# Designing a minibinder against a Pseudodesulfovibrio coil containing protein

The target was a coil containing protein from Pseudodesulfovibrio.

Target sequence: MNENAKIRELEAQVKRLQKDCAEAYQAFGHLSYYFDDDECKDCEKILDNLAAAANGDPRPHDDLHPWPRGKLTYVPDDEE

Starting binder: MNLENLNIVRTVRRPDGETATFLIISSRTEDGEVVLDIYGPKLEIDANGRMVPGPDALVHSVVVEDPEREARRVQRLIARVDRLLPQ

A model of the two together, with the target as the first chain:
Amino acid sequence: MNENAKIRELEAQVKRLQKDCAEAYQAFGHLSYYFDDDECKDCEKILDNLAAAANGDPRPHDDLHPWPRGKLTYVPDDEE
Amino acid sequence: MNLENLNIVRTVRRPDGETATFLIISSRTEDGEVVLDIYGPKLEIDANGRMVPGPDALVHSVVVEDPEREARRVQRLIARVDRLLPQ
């Protein structure tokens, strides 16, 4: 009895996380439209992992590196 | 790719039998600017725990400033759609 209720609760939690992954996939996919092709190689791996997570599928890219570490650097356009 | 006459259509059948459509269509403003309108379904999780196209649509418009850059972006977008929405 309690074990079946716990299973249903965990399945609901998994579904909520899958929905979050689907929404993140679509939001990040939208933002990635504006990236240059070199930036998009890492983005495509992240998107593939999000889509798989949203589908409950195994993660396709185990070797994903963290987003390249960087600072936002202001480059004044007027000085070029 | 000719962004001035773009008409990209991808369709996929939803689990309930209805059709979801992804569209990229170009148009021109009165000032002669080329605008891309990008239509696609909002993605949802169905009862089987699968990511599927839902009934709601998302719309996004882009003014083309650099045709070569926009063409590369459109090609990436189409390739992603083709991977996600199998026929």
């Amino acid at each position: 009895m309690n074990e079946n209720a716990k299973i249903r609760e965990l399945e609901a939690q998994v579904k909520r996380l899958q929905k979050d992954c689907a929404e993140a996939y679509q939001a990040f996919g939208h933002l990635s439209y504006y990236f240059d092709d070199d930036e998009c190689k890492d983005c495509e791996k992240i998107l593939d992992n999000l889509a798989a997570a949203a589908n409950g599928d195994p993660r396709p890219h185990d070797d994903l590196h963290p987003w390249p570490r960087g600072k936002l650097t202001y480059v004044p356009d007027d000085e070029e | 790719m000719n962004l001035e006459n773009l008409n990209i259509v991808r369709t996929v059948r939803r689990p309930d039998g209805e059709t979801a459509t992804f569209l990229i269509i170009s148009s021109r403003t009165e000032d002669g600017e080329v605008v891309l309108d990008i239509y696609g379904p909002k993605l949802e999780i169905d009862a089987n725990g699968r990511m599927v196209p839902g009934p709601d649509a998302l719309v996004h418009s882009v003014v083309v400033e650099d045709p070569e850059r926009e063409a590369r972006r459109v090609q990436r977008l189409i390739a992603r759609v083709d991977r996600l929405l199998p026929q």

All structures and outcomes described here were computed predictions, not laboratory measurements.

## A strand contact

The first mutant changed binder Ile45 to Phe. The isoleucine, on a strand, lay against target Lys15, Gln18, Lys19, Ala22 and Ala54. When Phe was introduced, the predicted verdict for binding was impairment. The ring kept only Lys19 and Ala22, and binder Gly49 lost its backbone hydrogen bond to target Gln18. The site probably suited a smaller side chain, and Ile45 stayed.

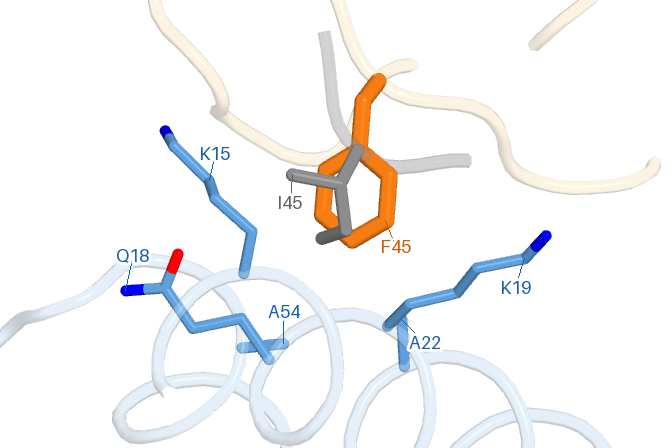
Ile45 to Phe, with the old side chain in gray, the new one in orange, and target Lys15, Gln18, Lys19, Ala22 and Ala54 in blue. Each close-up shows one of several predicted models, with close polar atoms joined by dashes; only those that persist from model to model count as bonds in the text.

## The helix and its neighbours

Binder Arg73, on the helix, was mutated to Ile. The arginine rested on target Tyr33 and Tyr34 and hydrogen bonded to both backbones. The prediction was greatly reduced binding, so Arg73 was kept. The mutant could not be placed reliably on the target, perhaps because a short hydrocarbon could not replace those bonds.

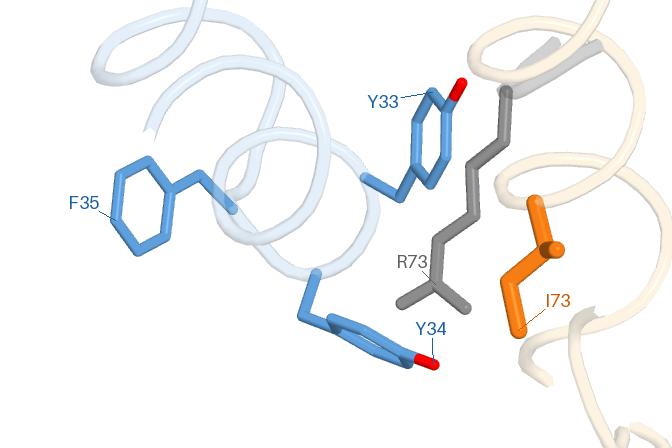
Arg73 to Ile, beside target Tyr33, Tyr34 and Phe35.

Binder Leu85 to Phe altered a loop residue with no lasting target contact. Following this mutation, the target was predicted to be bound better, and Phe85 was carried forward. It made no lasting contact either. Binder Arg76 gained packing against target Glu44 while binder Met51 left target Tyr25, but these shifts did not clearly explain the gain.

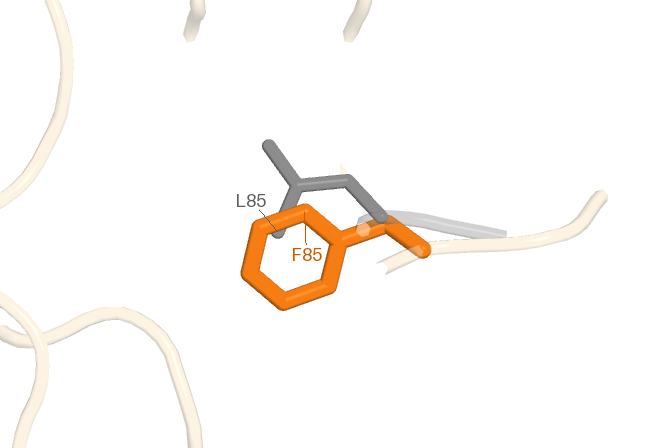
Leu85 to Phe, with no target residue near enough to draw.

Next came binder Arg80 to Lys. The arginine touched target Tyr25 and Leu47, hydrogen bonded to Ser32 and formed a salt bridge with Glu44. In this mutant, modelled recognition was poorer than in the best design so far, which kept Arg80. Lysine bonded to target Ser32 and the Gly29 backbone but lost the packing and the salt bridge, suggesting that positive charge alone was insufficient.

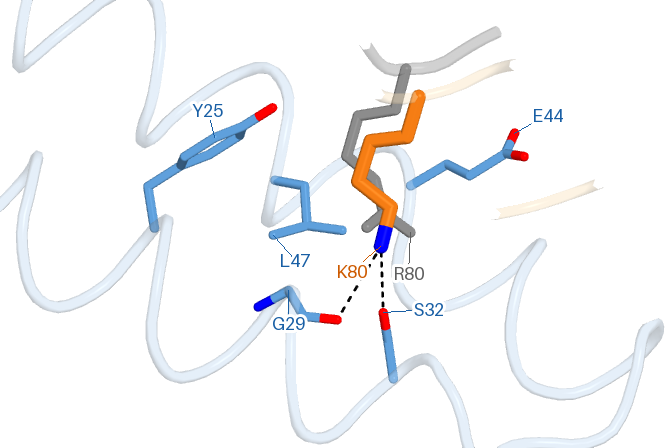
Arg80 to Lys, among target Tyr25, Gly29, Ser32, Glu44 and Leu47.

Binder Leu84, which touched target Tyr25 from the end of the helix, became Val. With this mutation, the computed verdict was improved binding, and Val84 was adopted. Valine contacted both target Tyr25 and Ala51, so its compact shape may have fitted more snugly. Binder Arg73 and Arg76 gained salt bridges to target Asp36 and Glu44, respectively, although binder Arg80 lost its bond to target Ser32.

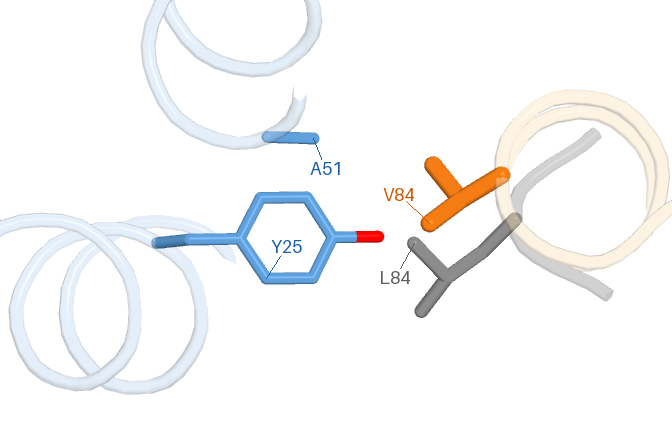
Leu84 to Val, beside target Tyr25 and Ala51.

Binder Arg76 was changed to Asn. The arginine hydrogen bonded to the backbones of target Ser32, Tyr33 and Phe35 and paired with Asp37 and Glu44. The predicted call was a large loss of binding, and Arg76 remained. No dependable arrangement of the complex emerged. Asparagine, short and neutral, presumably could not sustain that network.

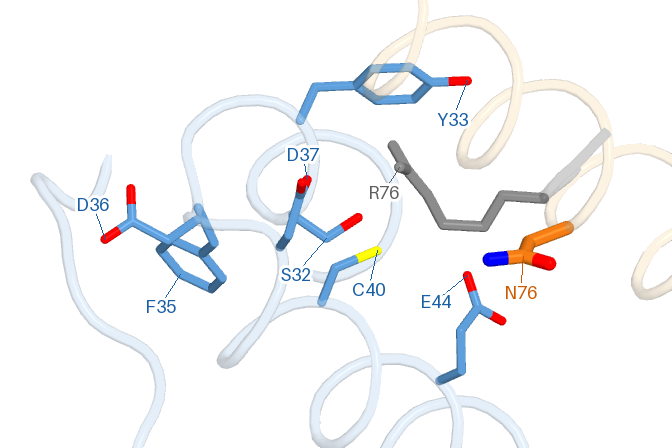
Arg76 to Asn, with target Ser32, Tyr33, Phe35, Asp37 and Glu44 among the residues shown.

A double mutant combined binder Ile38 to Phe with Arg73 to Val. Ile38 touched target Tyr33, while Arg73 engaged target Tyr33, Tyr34 and Asp36. After both mutations, the target was expected to be bound far worse, and neither was kept. The binder's placement was uncertain. The earlier Ile73 result implicated the missing arginine, but the effect of Phe38 could not be separated.

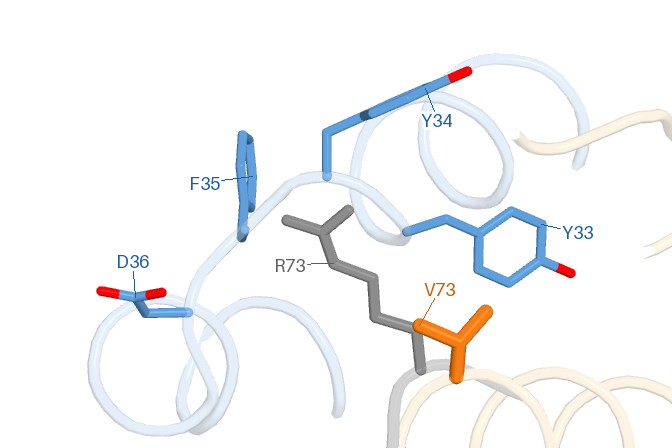
Arg73 to Val, near target Tyr33, Tyr34, Phe35 and Asp36.

## Around target Gln26

Binder Glu18 to Ser and Gly40 to Glu were made together, at strand positions lacking persistent target contacts. In this mutant, predicted recognition was better, and both were carried forward. Ser18 still had no stable contact, and Glu40 only grazed target Gln26. Binder Ile45 gained packing on target Lys15, and contacts around target Asn55 rearranged. The cause was unclear, and neither mutation could be credited alone.

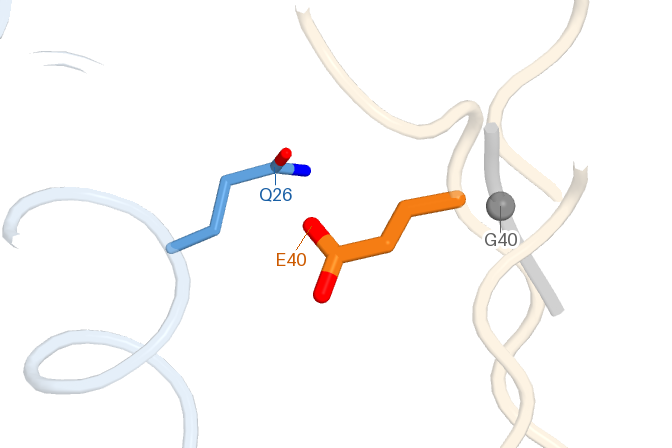
Gly40 to Glu, beside target Gln26.

Binder Lys42, a loop residue that brushed target Glu23 and Gln26, became Leu. With leucine in place, the verdict for predicted binding was essentially no change, and Lys42 stayed. Leucine merely skimmed Gln26, consistent with a peripheral position.

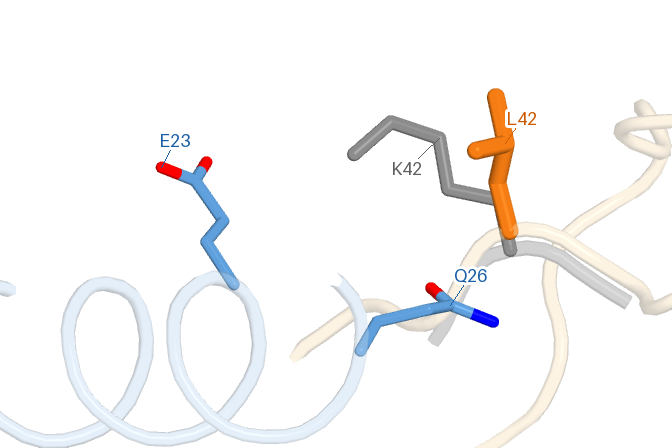
Lys42 to Leu, near target Glu23 and Gln26.

## Near the target's tyrosines

Binder Glu70 to Leu replaced a helix residue that lay against target Tyr33 and hydrogen bonded to it. The prediction was reduced binding, so Glu70 was retained. Leucine scarcely reached Tyr33, and binder Arg73 lost its bond to that residue's backbone. The tyrosine apparently favored a polar partner here.

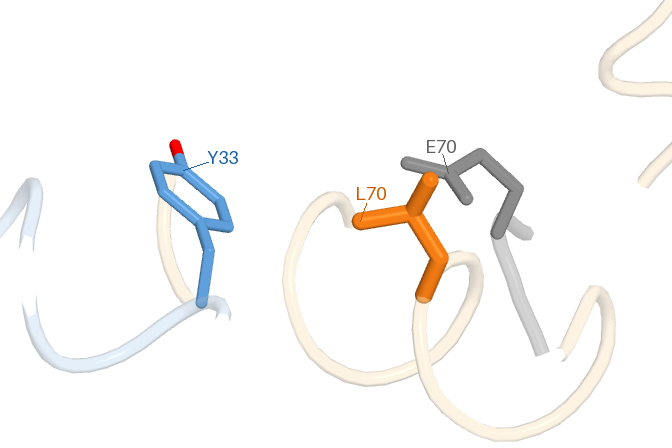
Glu70 to Leu, beside target Tyr33.

Binder Met51 was mutated to Phe. This strand residue nestled among target Ala22, Ala51, Ala54 and Asn55, with its backbone bonded to Asn55. Following the mutation, the target was predicted to be bound less well, and Met51 stayed. The ring kept the alanine contacts and backbone bond and added target Tyr25, but no longer packed against Asn55. The contacts gave no clear explanation, though flexible methionine may have fitted more easily.

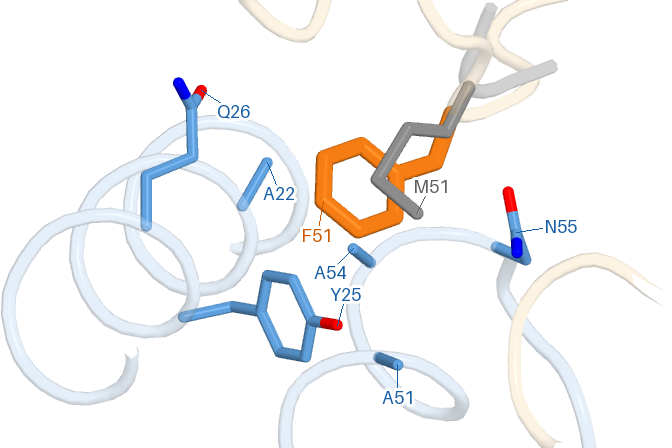
Met51 to Phe, with the old binder laid onto the new pose, among target Ala22, Tyr25, Gln26, Ala51, Ala54 and Asn55.

## The acidic surface and the rim

Binder Arg83, which formed salt bridges with target Glu44 and Asp48, became Asn. In this mutant, computed recognition was poorer, so Arg83 was kept. Asparagine made only glancing contact with target Tyr25 and Asp48. Losing both charge pairs was the likely cost.

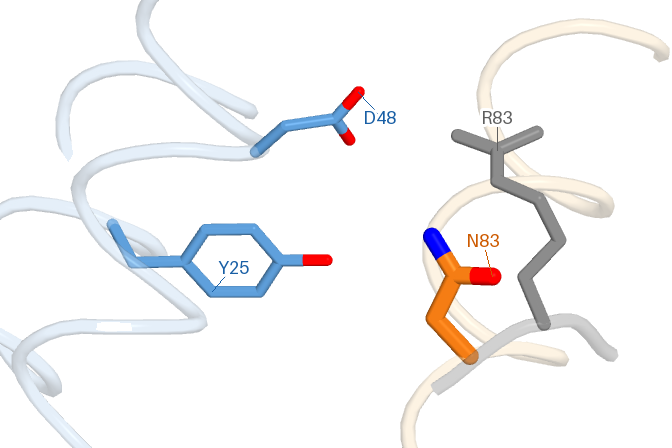
Arg83 to Asn, with the old binder superimposed on the new pose, near target Tyr25 and Asp48.

Binder Arg72 to Asn replaced a helix residue that leaned on target Asp37 and formed a salt bridge with it. Once Asn was introduced, the predicted verdict was little change in binding, and it was not adopted. Asn72 held no regular contact, but binder Arg69 paired with target Asp36, possibly compensating.

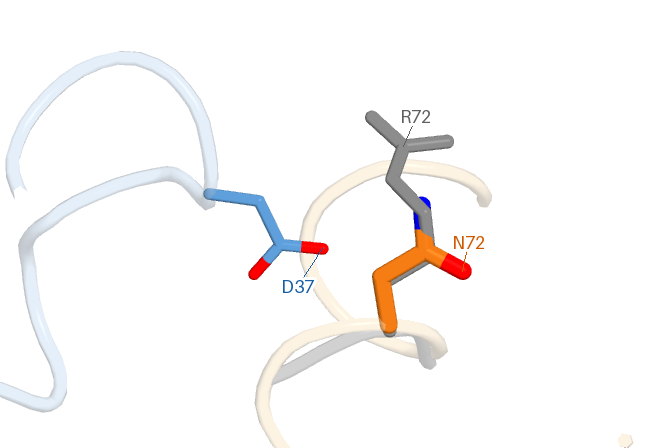
Arg72 to Asn, beside target Asp37.

Binder Arg72, still paired with target Asp37, was then changed to Phe. The predicted call was no appreciable effect on binding, and Arg72 again stayed. The ring rested against Asp37 and no replacement salt bridge appeared, suggesting that this charge pair was dispensable.

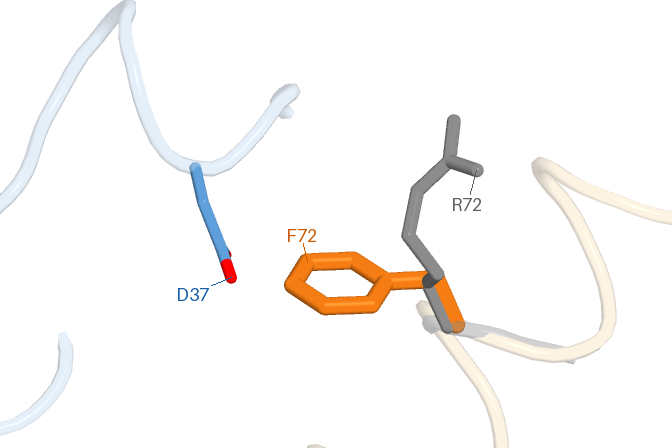
Arg72 to Phe, beside target Asp37.

Binder Arg50 became Gln. From its strand, the arginine hydrogen bonded to the side chain and backbone of target Asn55 and formed a salt bridge with Asp57. Afterwards, the target was expected to be bound about as well as by the best design so far, which kept Arg50. Glutamine only brushed Asn55, so the lost bonds probably contributed little.

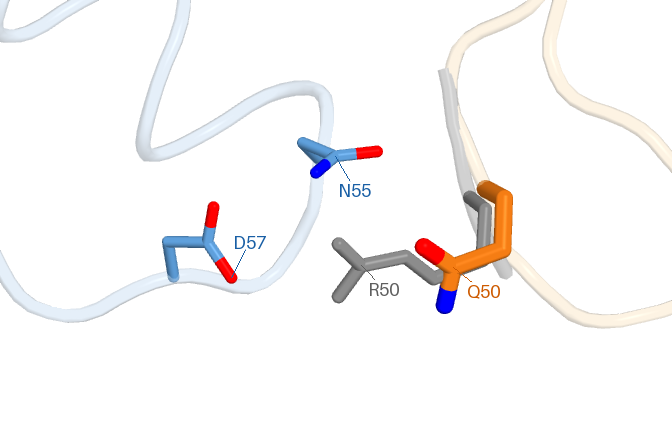
Arg50 to Gln, near target Asn55 and Asp57.

Binder Leu43 to Ser was combined with Arg80 to Lys. Leu43 lay against target Tyr25 and Gln26, while Arg80 touched target Tyr25 and Leu47 and paired with Glu44. In this mutant, modelled recognition was far poorer, and both mutations were discarded. Ser43 kept only a backbone bond to Gln26, and Lys80 only the Tyr25 contact. Lys80 alone had cost less in an earlier design, suggesting that losing leucine's packing added to the damage.

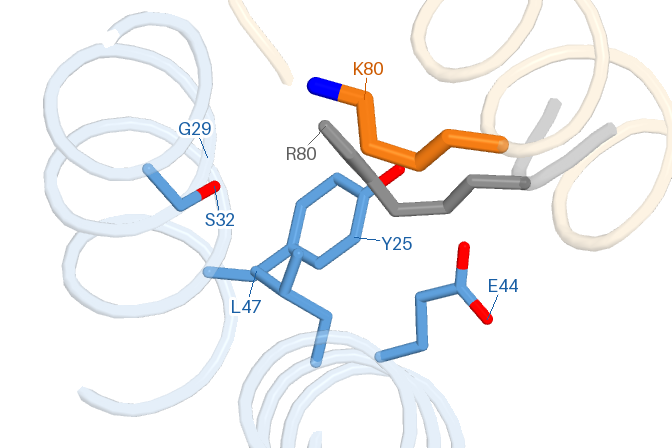
Arg80 to Lys in the double mutant, among target Tyr25, Gly29, Ser32, Glu44 and Leu47.

Binder Arg80, with those same contacts, was separately mutated to Asn. With this substitution, the computed verdict was impaired binding, and Arg80 remained. Asparagine touched target Tyr25 and bonded to it through its own backbone but, like lysine, missed Glu44 and Leu47. Arginine's reach and broad charged tip probably let it engage all three.

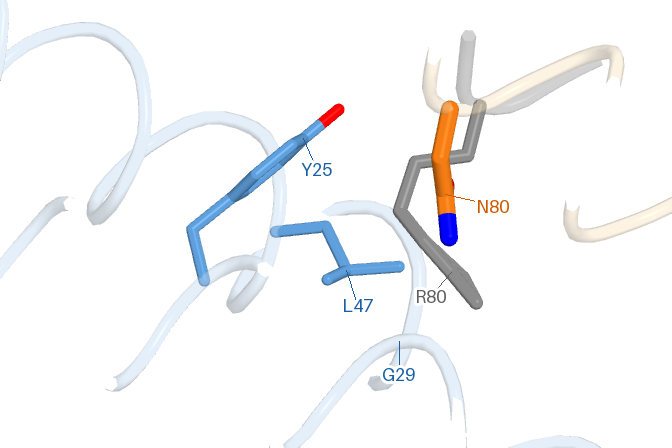
Arg80 to Asn, with the old binder overlaid on the new pose, near target Tyr25, Gly29 and Leu47.

Binder Asp46, a strand residue that grazed target Lys15, became Asn. The prediction was about equal binding, so Asp46 stayed. Asparagine made the same marginal contact, implying that the negative charge mattered little.

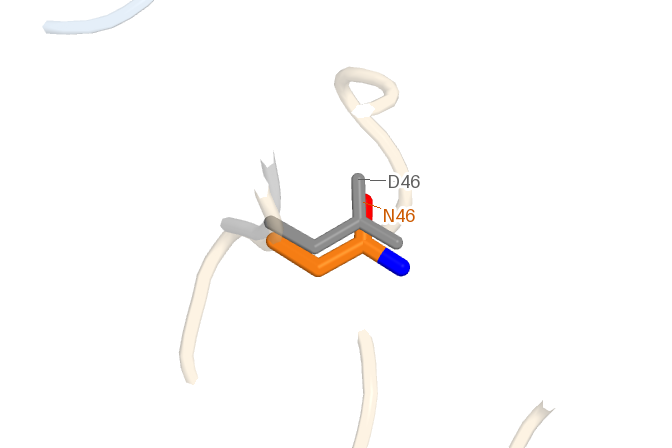
Asp46 to Asn, with no target residue close enough to show.

Binder Arg50 to Leu replaced the partner of target Asn55 and Asp57 with a hydrocarbon. Following this mutation, the target was predicted to be bound about equally well, and Arg50 was retained. Leucine, like glutamine, hardly touched Asn55. Polar bonds at an exposed rim compete with water, which could explain this tolerance.

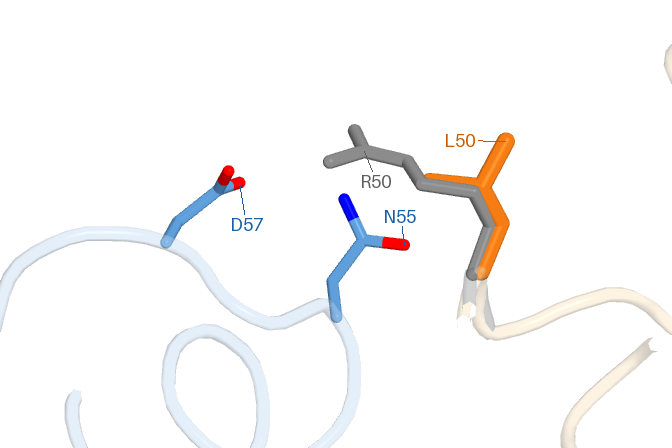
Arg50 to Leu, near target Asn55 and Asp57.

## The whole interface

The best design overall carried the binder mutations Glu18 to Ser, Gly40 to Glu, Leu84 to Val and Leu85 to Phe. It was predicted to bind far better than the starting design, and its interface was modelled with confidence.

Final binder: MNLENLNIVRTVRRPDGSTATFLIISSRTEDGEVVLDIYEPKLEIDANGRMVPGPDALVHSVVVEDPEREARRVQRLIARVDRVFPQ

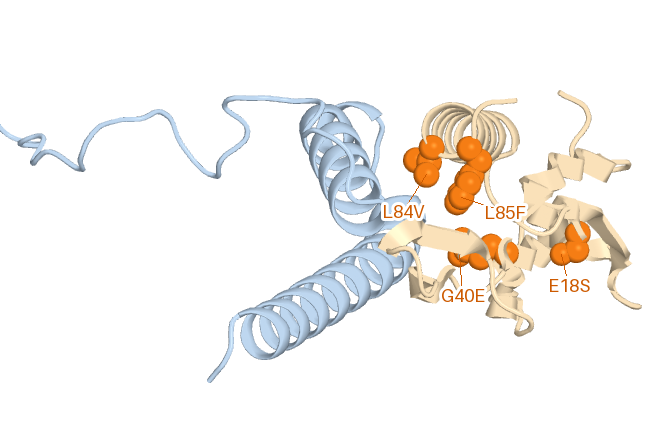
The final complex, with the target in pale blue, the binder in pale orange and the side chains that differ from the start as orange spheres.

The predictions favored a binder helix bearing arginines at positions 73, 76, 80 and 83. The first two donated hydrogen bonds to the target backbone from Ser32 to Phe35, and the last three met the acidic surface formed by target Asp37, Glu44 and Asp48. Binder Glu70 supplied a polar partner for target Tyr33.

They also favored nonaromatic hydrophobic side chains against the target surface around Tyr25, Ala51 and Ala54: binder Ile45, Met51, the compact Val84 and probably Leu43. Binder Phe85 and the pair of Ser18 and Glu40 helped for reasons that remained unclear, while positions 42, 46, 50 and 72 tolerated the substitutions tried. The changes to avoid in the binder, according to the predictions, were replacing any of the four key arginines (even with lysine at 80), putting leucine at 70, and introducing a bulky phenylalanine at 45 or 51.